# Side-chain swaps in a minibinder against YhbY

The target was the bacterial ribosome assembly RNA-binding protein YhbY: MSELTGKQKRFLRGLGNAIKATISVGKSGITDNTYLSVNNGFNTKELIKVKVQDGCDLDKKEVAEMISEGTQSQIVQIIGNNILLYKCHHEKPIITLPD

The starting minibinder had 94 residues: GLSEEEKRRLIQLLHTVFSRIYDELFDDDDDDDDDDDRYDAFFAYYNRATEAAESGNSEELREFLEEFVRAFSSQTGNSALTALYAAVLRLLQQ

The site on YhbY had two parts: a helical face running from Lys7 to Ala18, and a C-terminal loop from Lys92 to Asp99. The binder's first helix followed that loop and reached target Lys7 and Phe11, while its second helix lay against the helical face. All structures here were generated by a model and all effects on binding were predicted from them, so nothing was measured.

Each design was made from the best one so far, the incumbent, and compared with it. Residues below belong to the binder unless marked as the target's.

## Design 1: D28G

D28G left predicted binding essentially unchanged, and the starting design stayed the incumbent. Neither aspartate nor glycine at this loop position made a lasting contact with the target, so there was probably little to lose.

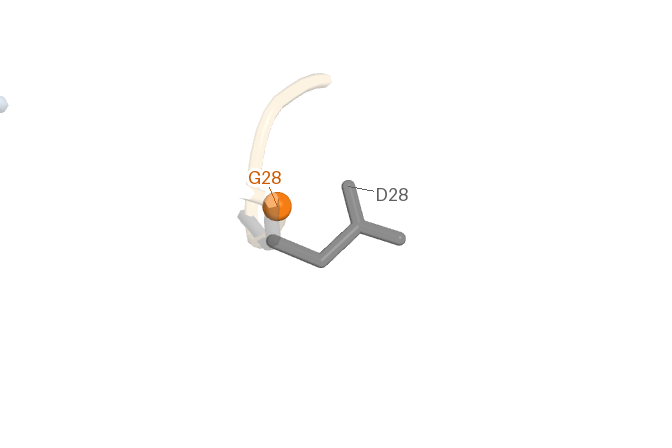
D28G, with no target residue near enough to draw; close-ups show old side chains in gray, new ones in orange and target residues in blue. Throughout, dashed lines are the polar contacts of just the one model drawn; the description keeps to bonds found in a majority of the models.

## Design 2: F26Y, Y39F and Y46I

Together, F26Y, Y39F and Y46I sharply reduced predicted binding and were discarded. The model could not place this variant reliably. Phe26 had only grazed the target, but Tyr39 had hydrogen-bonded to the backbone of target Arg10 and Gly14, and Tyr46 had rested on target Phe11 and Leu15. Losing the hydroxyl at 39 or the ring at 46 could each have mattered.

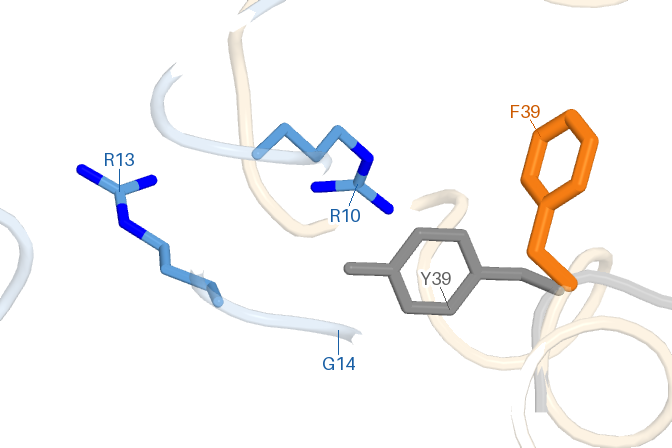
Y39F beside target Arg10, Arg13 and Gly14.

## Design 3: T16R and N47I

With T16R and N47I, the modelled interaction got stronger, and this design became the incumbent. In the first helix, Thr16's hydrogen bond to target Thr96 gave way to packing by the longer arginine, and Ser19 gained a hydrogen bond to the backbone of target Leu97. In the second helix, Asn47 had touched target Ala18, whereas Ile47 met target Leu15, a natural nonpolar partner. Either swap could have supplied the gain.

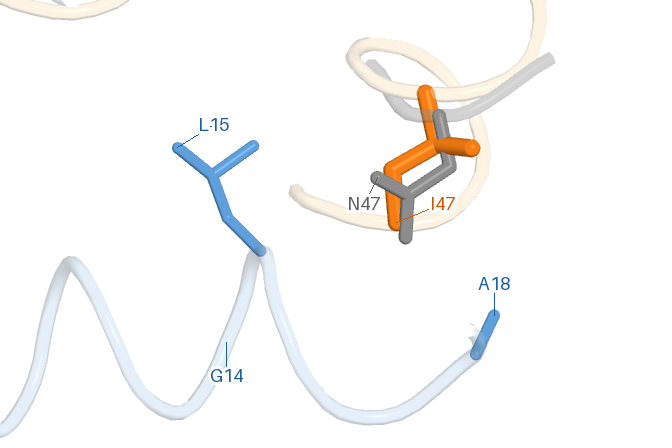
N47I with target Gly14, Leu15 and Ala18.

## Design 4: Y22F and F43G

Y22F with F43G made the protein far less likely to bind, by the model, and the pair was dropped. No dependable complex emerged. Tyr22 had contacted target Lys7, Phe11 and Pro98, while Phe43 had covered target Phe11, Gly14 and Leu15. Glycine removes that cover and tends to destabilize helices, making it the likelier cause.

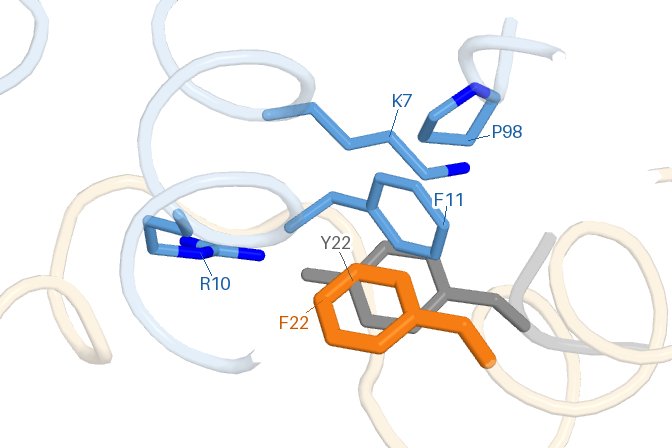
Y22F among target Lys7, Arg10, Phe11 and Pro98.

## Design 5: Y22F

On its own, Y22F left predicted affinity about level and was not kept. Phe22 preserved the tyrosine's packing and added target Arg10, while Asp28 lost a contact it had by then formed with target Lys7. The hydroxyl thus looked dispensable, which pointed to F43G as the problem in design 4.

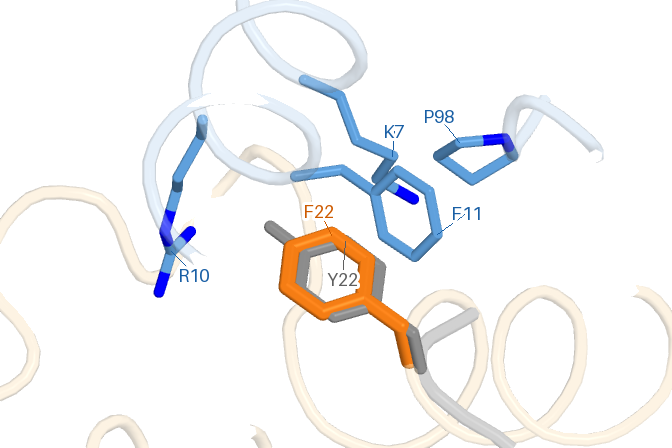
The lone Y22F swap beside target Lys7, Arg10, Phe11 and Pro98.

## Design 6: R8Y

R8Y improved predicted binding and was carried forward. Arg8, early in the first helix, had no stable partner, and in the starting design it had sat near the similarly positive target Lys92. Tyr8 lay against that lysine and hydrogen-bonded to the backbone of target Pro93. A neutral ring can pack along a lysine's hydrocarbon stem, so tyrosine plausibly secured this end of the interface.

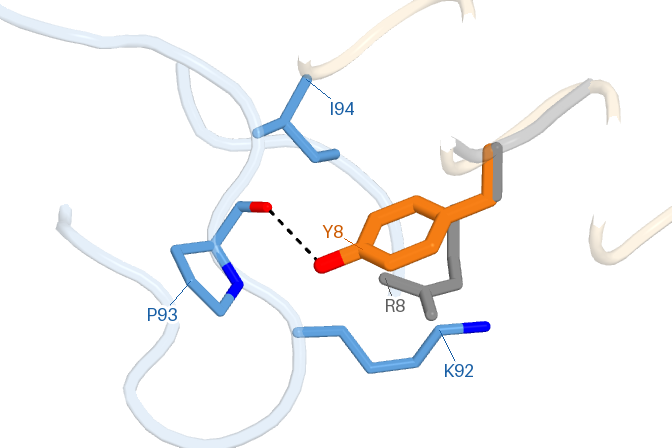
R8Y next to target Lys92, Pro93 and Ile94.

## Design 7: Y22Q and D27N

After Y22Q and D27N, predicted affinity fell steeply, and the incumbent stood. The variant's position on the target was uncertain. Asp27, in a loop, had made no persistent contact, so suspicion fell on position 22, where flexible, polar glutamine would poorly replace a ring lying against target Phe11 and Pro98.

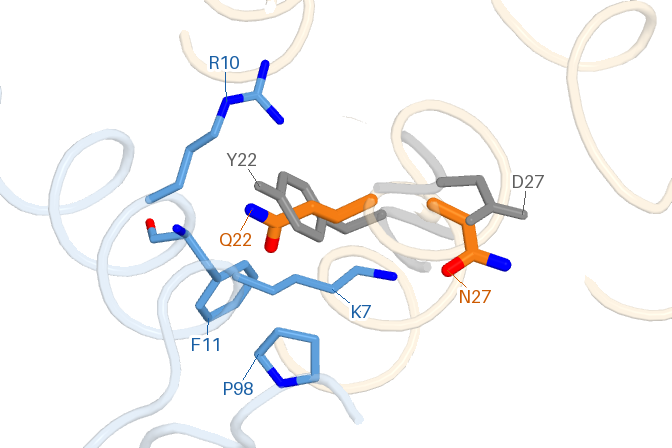
Y22Q and D27N laid onto the earlier design's pose, with target Lys7, Arg10, Phe11 and Pro98.

## Design 8: Y22F

Y22F, now alongside Tyr8, again made no appreciable difference to predicted binding and was set aside. As before, the ring added target Arg10 to its neighbors while Asp28 let go of target Lys7. Either aromatic side chain seemed to serve.

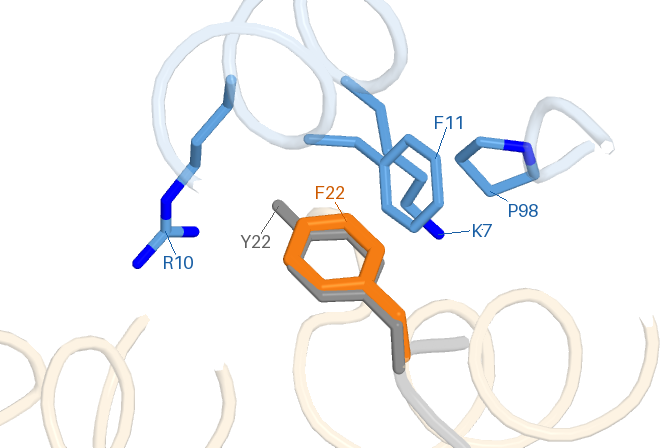
Y22F surrounded by target Lys7, Arg10, Phe11 and Pro98.

## Design 9: Y8I, R16L and D33S

The combination of Y8I, R16L and D33S weakened the modelled interaction and was rejected. Ile8 kept neither the packing against target Lys92 nor the hydrogen bond to target Pro93, and Leu16 only brushed target Thr96. Position 33 stayed out of the interface. The losses along the first helix probably explained the decline, suggesting that hydrophobicity alone was not enough there.

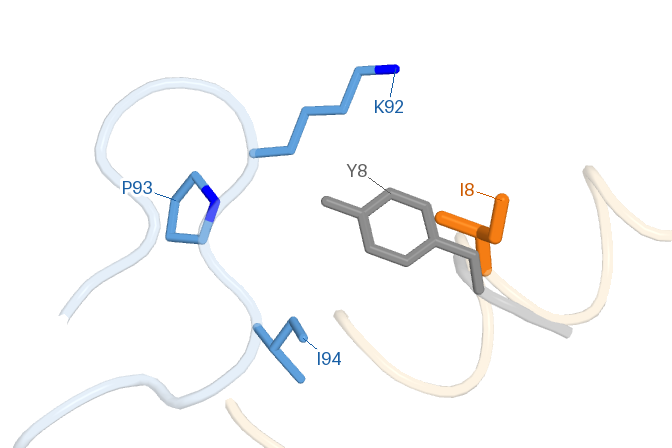
Y8I near target Lys92, Pro93 and Ile94.

## Design 10: Y8E and S19E

Y8E and S19E were expected to hurt binding badly, and neither was kept. The model found no convincing arrangement for the complex. Ser19 had fitted against target Phe11 and Thr96 and hydrogen-bonded to the latter's backbone, a snug spot where a larger, charged glutamate might not fit. Tyr8 was removed too, so the blame could not be assigned to one swap.

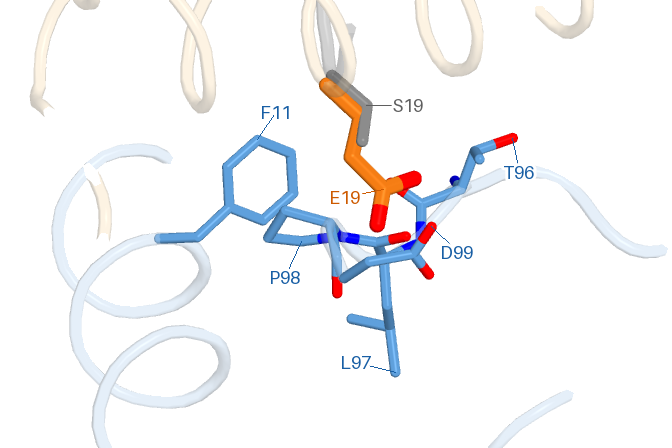
S19E laid onto the earlier design's pose, with target Phe11 and Thr96 through Asp99.

## Design 11: D28E, F43G and Y46N

With D28E, F43G and Y46N, predicted binding was greatly reduced, leaving the incumbent in place. This variant could not be positioned with confidence. Asp28 had touched target Lys7, and glutamate at least preserved its charge. The more drastic change was stripping both rings from target Phe11 and Leu15, which likely removed much of the second helix's hydrophobic grip.

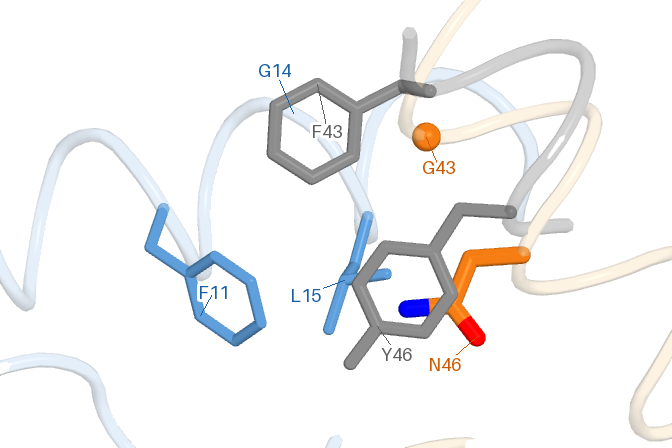
F43G and Y46N facing target Phe11, Gly14 and Leu15.

## Design 12: Q12W and Y46I

Q12W plus Y46I made the modelled interaction much weaker, and the design was dropped. Gln12 had hydrogen-bonded to the backbone of target Pro93, whereas bulky Trp12 merely skimmed the loop. Ile46 still reached target Leu15 but no longer target Phe11. Ser19 also lost target Phe11 and Ile47 lost target Leu15, and a new contact between Tyr8 and target Ile94 evidently did not compensate.

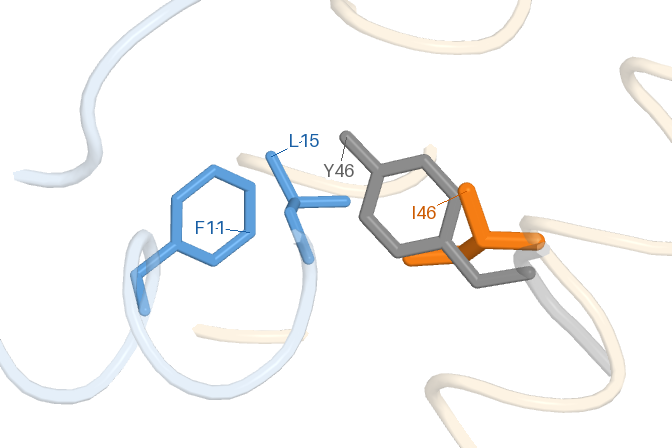
Y46I beside target Phe11 and Leu15.

## Design 13: D23S and I47A

Swapping in D23S and I47A left the protein about as likely to bind, by the model, so the incumbent remained. Asp23 had formed a salt bridge with target Lys7, leaned on target Pro98 and hydrogen-bonded to the backbone of target Asp99. Ser23 scarcely reached them, and Ala47 gave up target Leu15. The contacts did not readily explain such tolerance, though relief of repulsion between Asp23 and target Asp99 may have offset the losses.

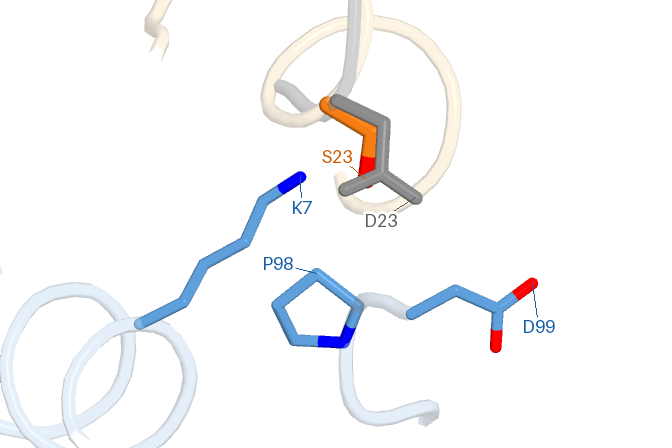
D23S with target Lys7, Pro98 and Asp99.

## Design 14: Y22F, F26N and F43L

Y22F, F26N and F43L together lowered predicted affinity severely and were not retained. No reliable binding geometry was found. Y22F alone had been neutral, which implicated the other swaps. Leucine may not reproduce Phe43's flat cover over target Gly14, and Phe26, despite its faint contact with target Lys7 and Arg10, may have supported the binder's own fold.

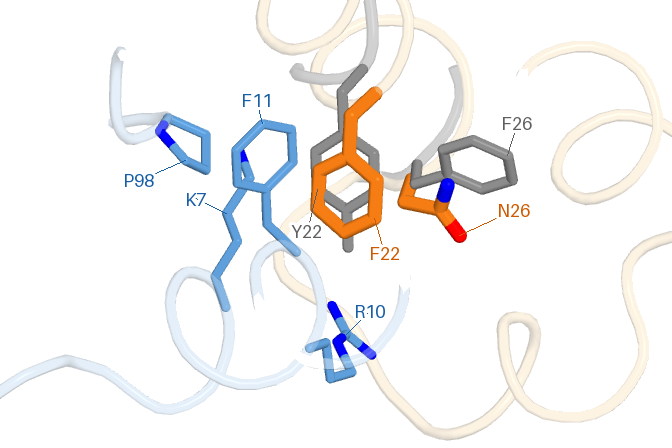
Y22F and F26N near target Lys7, Arg10, Phe11 and Pro98.

## Design 15: R16W and Y22D

Under R16W and Y22D, the modelled interaction became far weaker, and the incumbent held. Asp22 made a salt bridge with target Arg10 but abandoned target Phe11 and Pro98, and Trp16 lost target Thr96. The binder shifted, bringing His15 onto target Phe11 and Thr96 while Tyr8 and Gln12 lost their hold on the loop. A new charge pair apparently could not repay those losses.

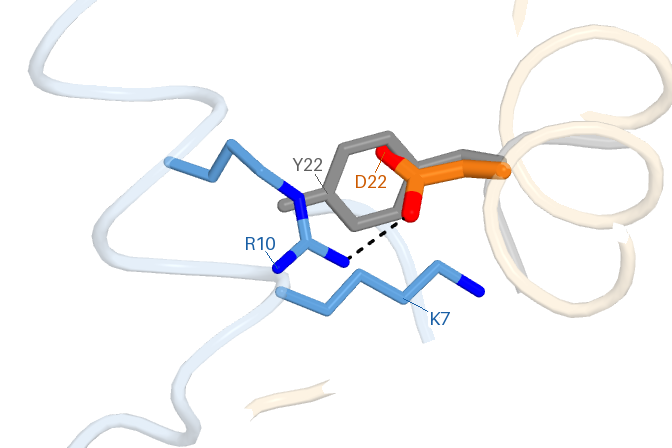
Y22D with target Lys7 and Arg10, the old binder laid onto the new pose.

## Design 16: Y8E and D33W

Pairing Y8E with D33W cut predicted binding heavily, so both were discarded. Glu8 traded the tyrosine's contacts for a salt bridge with target Lys92. Meanwhile, Gln12 and Asp23 lost their hydrogen bonds to the target backbone, and Ser19 came off target Phe11. Trp33 had no lasting target contact, although an indirect effect was possible. Again, charge pairing seemed a poor exchange for close fit.

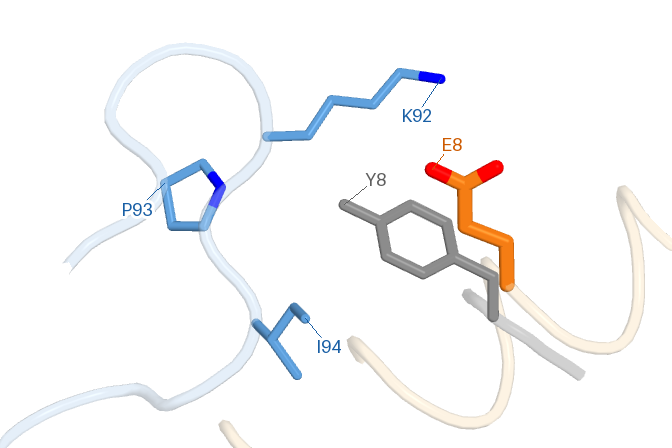
Y8E beside target Lys92, Pro93 and Ile94.

## Design 17: H15S

H15S lowered predicted affinity and was not adopted. His15 had nestled against target Ile94 and Ile95. Ser15 instead hydrogen-bonded to the backbone of target Ile94 and to both backbone and side chain of target Thr96, while Ser19 lost target Phe11. This single swap suggested that the ring's packing was worth more than the new hydrogen bonds, which must compete with water.

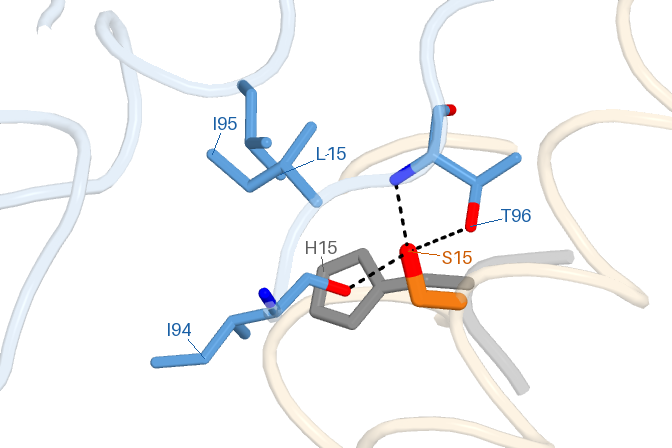
H15S among target Leu15, Ile94, Ile95 and Thr96.

## Design 18: R16P and D28S

R16P and D28S left the protein much less likely to bind, by the model, and were rejected. Pro16 still touched target Thr96, but Gln12 lost its hydrogen bond to target Pro93, Ser19 left target Phe11, and Ser28 hardly reached target Lys7. Proline lacks the backbone hydrogen that a helix needs, so it may have distorted the first helix on either side.

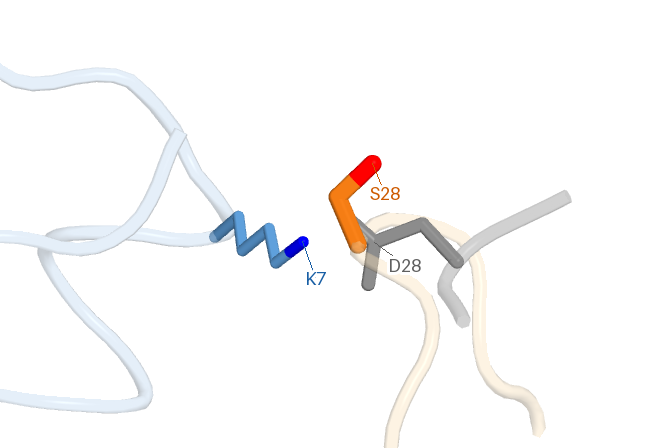
D28S near target Lys7.

## Design 19: Y22F, E51R and G77T

With Y22F, E51R and G77T, predicted affinity rose, giving a new incumbent. Phe22 again added packing against target Arg10. Arg51, in the second helix, just brushed target Ala18 where Glu51 had had no regular partner, and loop position 77 remained outside the interface. Since Y22F alone had been neutral, the other swaps probably contributed, but the contacts did not show how.

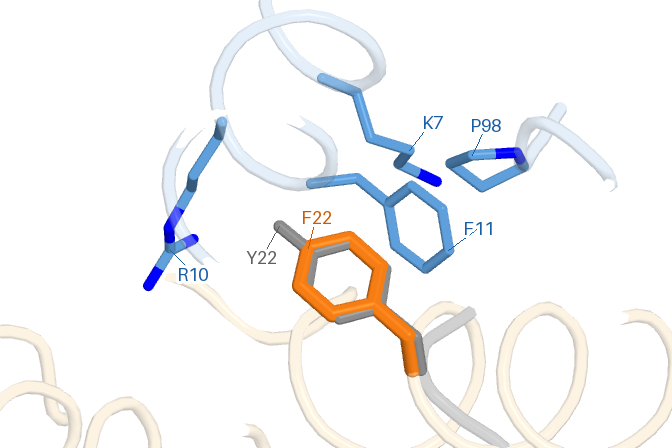
Y22F against target Lys7, Arg10, Phe11 and Pro98.

## The resulting binder

Design 19 was the best overall, with predicted binding far stronger than at the start. It carried R8Y, T16R, Y22F, N47I, E51R and G77T.

Its sequence was: GLSEEEKYRLIQLLHRVFSRIFDELFDDDDDDDDDDDRYDAFFAYYIRATRAAESGNSEELREFLEEFVRAFSSQTTNSALTALYAAVLRLLQQ

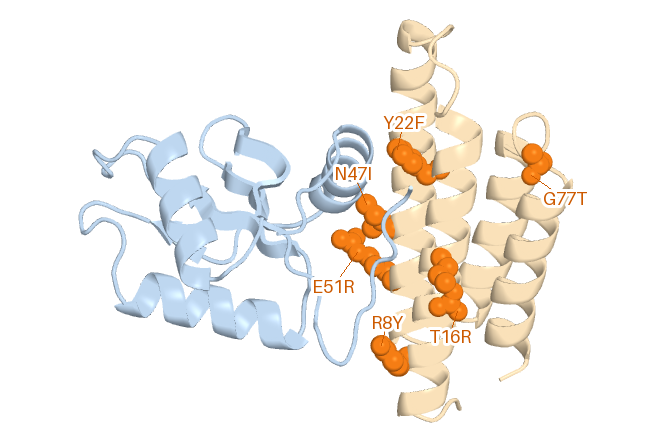
The final complex, with the target in pale blue, the binder in pale orange and side chains that differ from the start as orange spheres.

## What YhbY wants from a binder

On the target's helical face, the predictions favored aromatic cover around Phe11, Gly14 and Leu15. The binder supplied it with phenylalanine or tyrosine at 22, phenylalanine at 43 and tyrosine at 46, while Tyr39 hydrogen-bonded to the target backbone. Most of this evidence came from combined swaps, so it supported the cluster more firmly than any one member.

Along the target's loop, they favored tyrosine at binder position 8 and histidine at 15, each supported by a single swap. The best designs also kept Gln12 and a small Ser19 for backbone hydrogen bonds, with Arg16 against target Thr96. Positions 23 and 47 tolerated smaller side chains when changed together.

The predictions argued against glycine or proline in the contacting helices, against shrinking the interface rings, and against giving up close packing for a salt bridge or extra hydrogen bonds.